Biochemist: The target is a DUF2922 domain-containing protein from Phascolarctobacterium: MDKELQLVFTTDQAKKKIITVANPREDVTLDEAQAAMQVLIDNPVFDSANGELAEIAEARMHTCTTSELL

The starting design is a 77-residue minibinder: SDEDDEDIEVDVDDPKLKALGKRIVRVGRRALRKAGMGDKVSNRMLAISFKALVMLMPLMASPDDLAKTIVSAFLPS

Folding the sequences together gives this model.
Amino acid sequence: MDKELQLVFTTDQAKKKIITVANPREDVTLDEAQAAMQVLIDNPVFDSANGELAEIAEARMHTCTTSELL
Amino acid sequence: SDEDDEDIEVDVDDPKLKALGKRIVRVGRRALRKAGMGDKVSNRMLAISFKALVMLMPLMASPDDLAKTIVSAFLPS
């Protein structure tokens, strides 16, 4: 039961930047994730080689389950 | 010590959030140094990023994982 929330942004250099939230809540909604992503865009604190965060590209929950085969 | 962590003060009254901010700066610097980016991200940038990235805490089951998320934000893809 491993979960990651992947917040995918497009930067102003037309590159993708992924911020991975470790151990997210199980009940996170798309609206909650996108609201947090918008706040990050509105507060440009990153000055990376990929440029500044510009747009929300995708928010998705990645869930992995490990099952015994025997 | 004041000389070790100038400019990393978080503008909050809550000592839990202030302590979290100092922890994030410490963990973030260590991880960035291991990734070869230790000189590219200052303590000031980490402290400012803490203010913004604290908005990700409501998405988390535990605030202890915020440092990993912040390090992910600074690493190149």

Where do they meet?

Structural biologist: The binder's second helix and the following loop cover a largely hydrophobic surface, including the target's helical A36, V39 and L40, its loop residues V45 and F46, and V21 on a strand. Target N23 and R25 supply hydrogen bonds. All structures and outcomes here are computed rather than measured, so experiments could disagree.

Biochemist: Tell me what I48V with K68S does to affinity.

Structural biologist: It leaves predicted affinity about unchanged. In helix 2, the smaller valine still rests against target V45. In helix 3, serine only grazes target A22, as lysine does. The starting design stays.

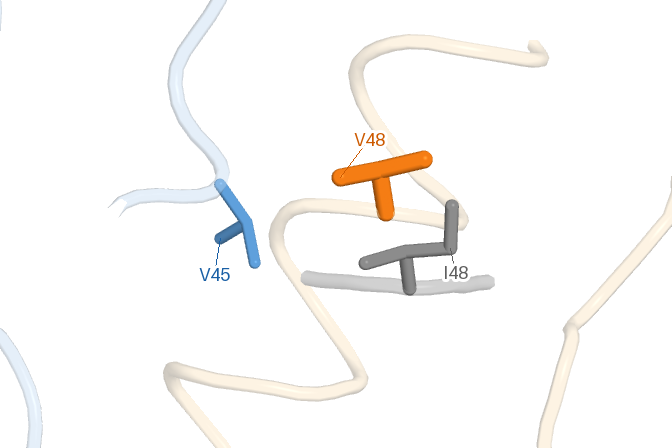
I48V beside target V45, with the old side chain gray, the new one orange and target residues blue. In every panel, a dashed line is a polar contact in that particular model; the text counts only contacts that most of the models share.

Biochemist: Claim: the A52I, S77F variant and the starting design bind about equally. True or false?

Structural biologist: True, as predicted, so neither mutation is kept. Isoleucine adds target L40 and N43 to alanine's contact with V45, while the previously free tail brushes target K17 and I18. More contact need not mean a better design.

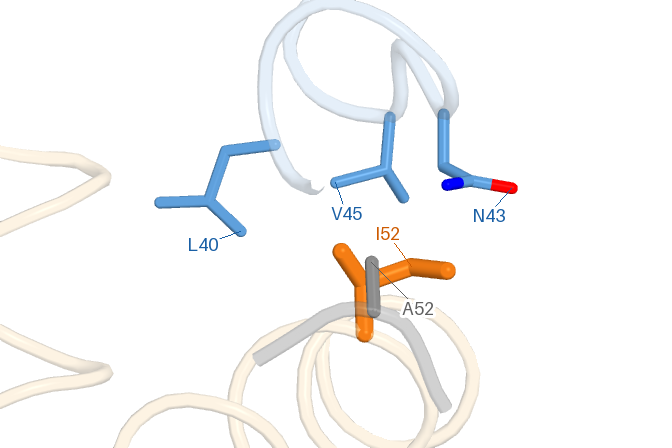
A52I with target L40, N43 and V45.

Biochemist: Would A73E hurt the binder's grip?

Structural biologist: Yes, it is predicted to weaken binding, and is dropped. This helix 3 alanine lightly touches target K17, whereas the glutamate variant cannot be placed reliably. A charge may be unwelcome near the hydrophobic surface, but that is only an inference.

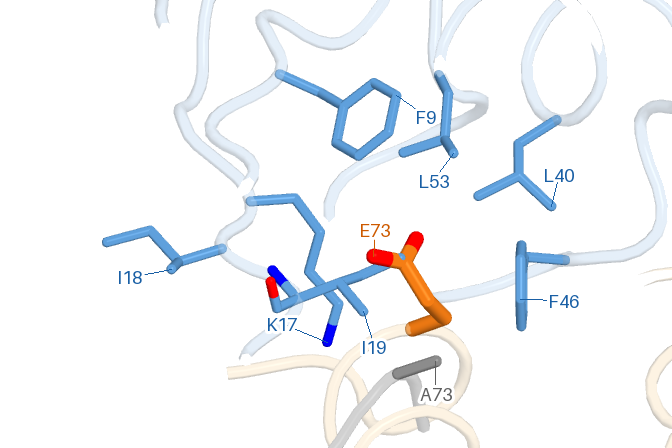
A73E laid onto the earlier pose, near target K17, I19 and F46.

Biochemist: Does F74W make the binder stickier?

Structural biologist: No, it is modelled as about equally sticky. Neither ring at this helix 3 position makes lasting contact with the target, and phenylalanine stays.

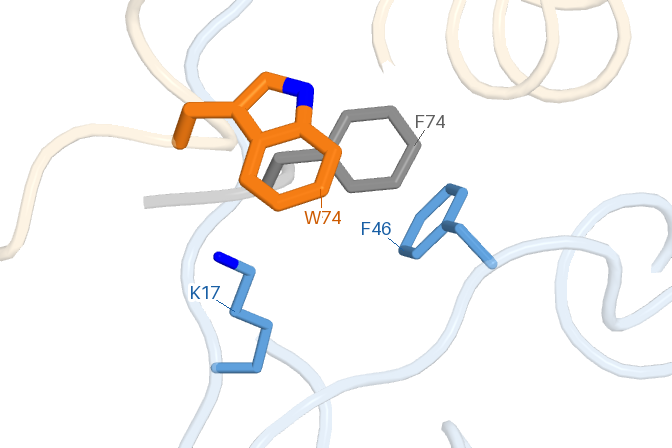
F74W with target K17 and F46.

Biochemist: How would L56V change engagement with the target?

Structural biologist: Predicted engagement is about the same. Leucine in helix 2 sits against target L40, while the shorter valine only skims target L7, V21 and L40. This pose seems to tolerate the looser fit, though leucine is retained.

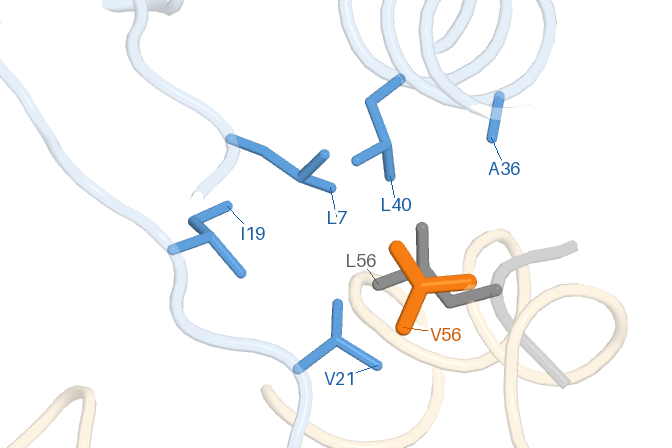
L56V among target L7, V21 and L40.

Biochemist: Tell me what V54A does to affinity.

Structural biologist: Computed affinity hardly moves. Although this position is on helix 2, neither side chain steadily meets the target, which probably explains the indifference. Valine stays.

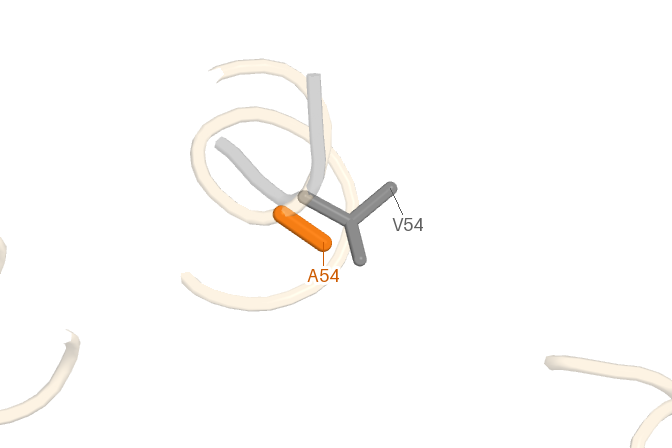
V54A, with no target residue close enough to draw.

Biochemist: Claim: A52V with A73L binds about as well as the starting design. True or false?

Structural biologist: True, according to the predictions. Valine reaches target L40 as well as V45. Leucine meets target I19 and F46, and a backbone hydrogen bond replaces the light touch on target K17. Meanwhile, binder L59 loses target A33. Neither mutation carries forward.

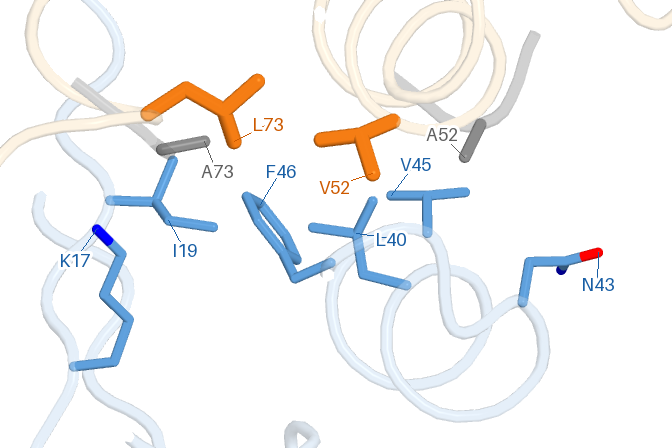
A52V and A73L with target K17, I19, L40, V45 and F46.

Biochemist: Would A52S with A61G hurt the grip?

Structural biologist: No, binding is expected to hold steady. Serine keeps alanine's contact with target V45. Binder loop position 61 bonds to target N23 backbone to backbone, which glycine can do too. The starting design remains the best design so far.

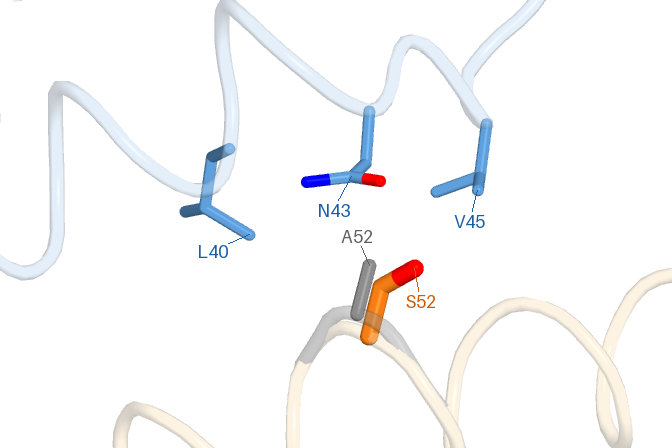
A52S near target L40, N43 and V45.

Biochemist: Does L53F with M60D make the binder stickier?

Structural biologist: Yes, far stickier in the prediction, and the pose shifts. In helix 2, leucine's contacts with target L40 and F46 give way to phenylalanine's with I19 and V21 on the strand. In the binder's loop, methionine lies against target V21, but aspartate has no steady partner.

Elsewhere, binder M45, I48 and K51 gain target V45, N43 and V39 respectively, while binder A52, M55 and L56 lose their earlier packing. The ring may suit the hydrophobic strand while aspartate favors water, but this trial cannot separate their effects. Both are carried forward.

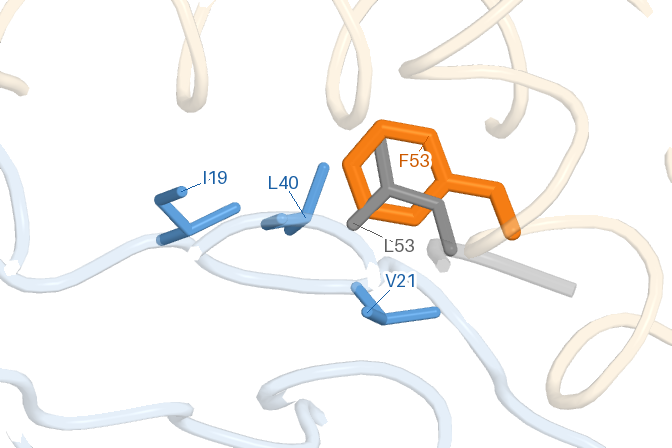
L53F with target I19, V21 and L40, the old binder laid onto the new pose.

Biochemist: How would F53I with M57Q change that design's engagement?

Structural biologist: It weakens predicted engagement, so both are discarded. Isoleucine holds target V21 but loses I19. In the binder's loop, glutamine keeps methionine's contact with target V21 and adds a hydrogen bond to the backbone of A22. Losing the broad ring or placing a polar group against valine could each be costly.

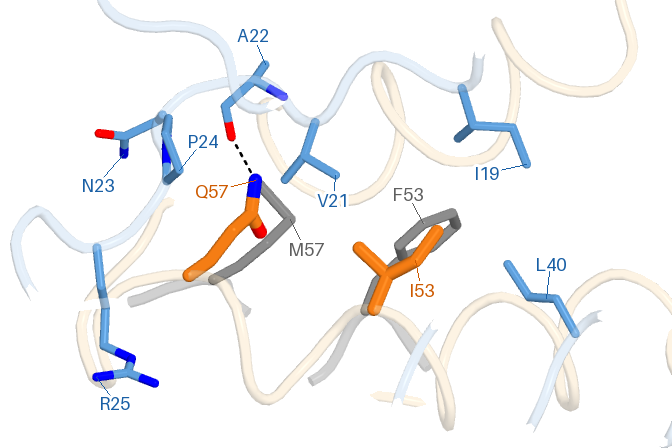
F53I and M57Q with target I19, V21 and A22.

Biochemist: Tell me what V71I with F74W does to affinity.

Structural biologist: It leaves modelled affinity much the same. Position 71 in helix 3 has no steady target contact either way. Binder F74 now leans on target F46, and tryptophan preserves that aromatic pairing. Neither mutation is kept.

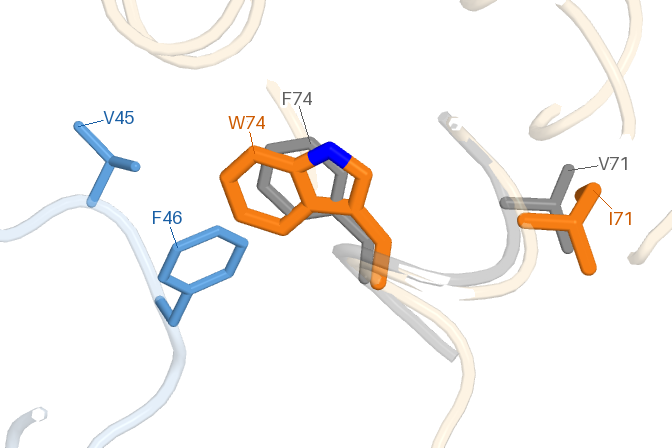
V71I and F74W with target V45 and F46.

Biochemist: Claim: the A35E variant and the best design so far bind about equally. True or false?

Structural biologist: False; the variant is predicted to bind better, and A35E is kept. Neither residue at this helix 1 position steadily touches the target. Elsewhere, binder F53 trades target I19 for L40, binder P58 and F74 gain target N23 and V45 respectively, and binder L56 and M57 leave target V21. The effect looks indirect, and the contacts do not reveal its cause.

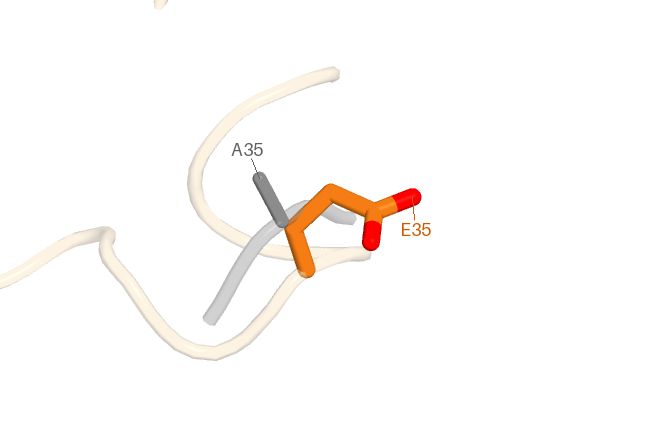
A35E, the old binder laid onto the new pose, with no target residue close enough to draw.

Biochemist: Would M55D hurt the grip?

Structural biologist: Yes, computed binding weakens, so methionine stays. Both helix 2 residues make a backbone hydrogen bond to target R25, but binder K51 loses target V39, even as the binder gains contacts along the target's strand. Aspartate is a poor helix former and might unsettle this stretch.

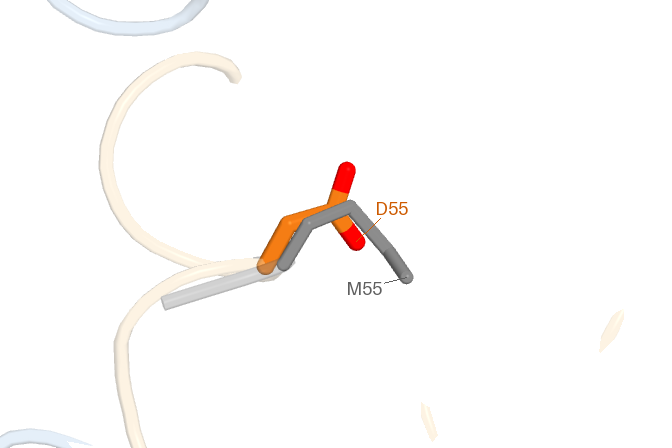
M55D, with no target residue within drawing range.

Biochemist: Does S72Y make the binder stickier?

Structural biologist: Yes, it is predicted to be stickier, and is carried forward. Serine in helix 3 hydrogen-bonds to the backbone of target T20. Tyrosine instead lies across target T20 and A22 and bonds to E4. Its ring plausibly covers more surface while carrying a hydroxyl to a partner beyond serine's reach.

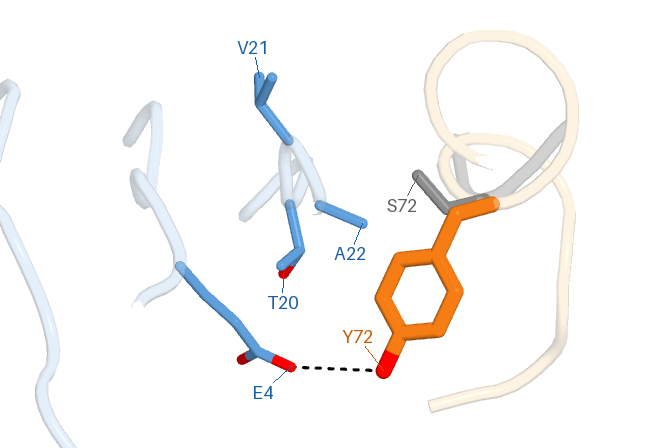
S72Y with target E4, T20 and A22.

Biochemist: How would D2E change engagement?

Structural biologist: It leaves expected engagement about unchanged. One acidic residue replaces another in the binder's N-terminal loop, and neither has a steady target partner. Aspartate stays.

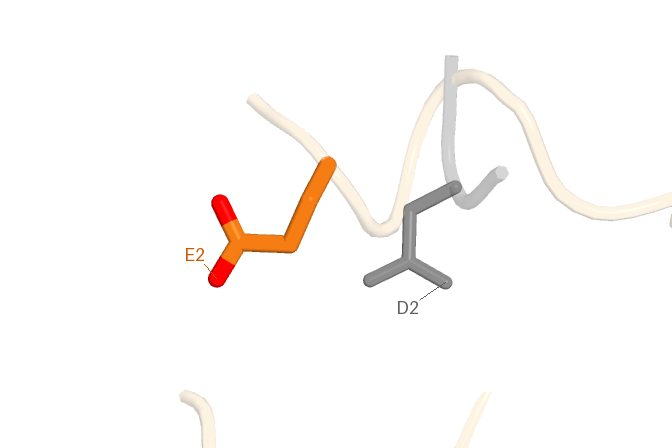
D2E, the old binder laid onto the new pose, with no target residue near enough to show.

Biochemist: Tell me what F74W does to affinity in the current design.

Structural biologist: It lowers predicted affinity sharply, and is rejected. Phenylalanine nestles against target V45 and F46, whereas tryptophan keeps V45, loses F46 and reaches I19 and L40. Binder F53 also loses target L7, although binder M55 and L56 gain contacts. The same mutation is tolerated in earlier designs, so the larger ring may disrupt packing particular to this one.

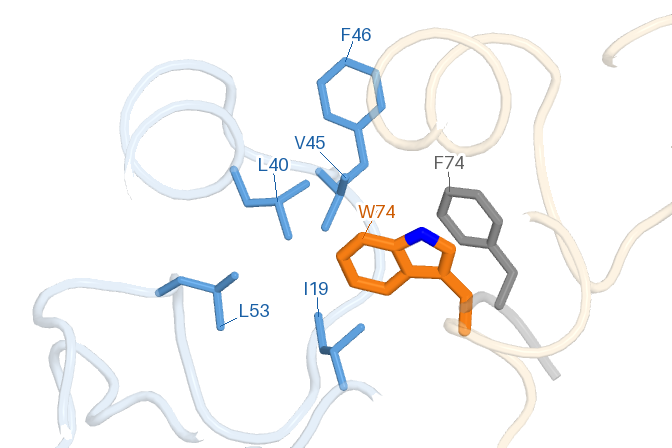
F74W among target I19, L40, V45 and F46.

Biochemist: Which design is best overall?

Structural biologist: The one carrying A35E, L53F, M60D and S72Y, predicted to bind far better than the start, with a confidently modelled interface: SDEDDEDIEVDVDDPKLKALGKRIVRVGRRALRKEGMGDKVSNRMLAISFKAFVMLMPLDASPDDLAKTIVYAFLPS

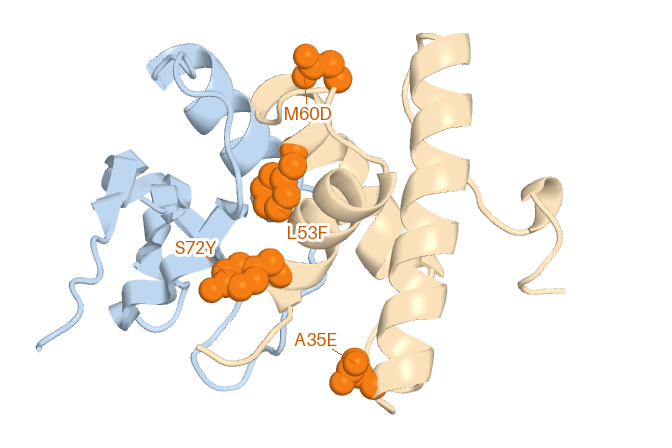
The final complex, with the target pale blue, the binder pale orange and side chains that differ from the start as orange spheres.

Biochemist: So what does this target want from a binder?

Structural biologist: The predictions favor hydrophobic packing from two helices, edged with hydrogen bonds. On helix 2, binder M45 and I48 cover target V45, binder K51 and the small A52 meet target V39, and binder F53 sits against target L7, V21 and L40. Binder L56 lies on target V28, E32 and A36. Target R25 is held by the backbones of binder M55 and L56, with binder P58 packed alongside.

On helix 3, binder T69 bonds to the backbone of target A22, and a tyrosine at 72 combines packing with a bond to target E4. Binder A73 and F74 supply nonpolar surface for target F46.

The predictions also favor keeping F53 and D60 together, since neither is tested alone, and retaining E35 away from the interface. They disfavor aspartate at 55, F53I paired with M57Q, glutamate at 73 as judged in the starting design, and tryptophan at 74 in the final interface, where phenylalanine appears to be the better fit.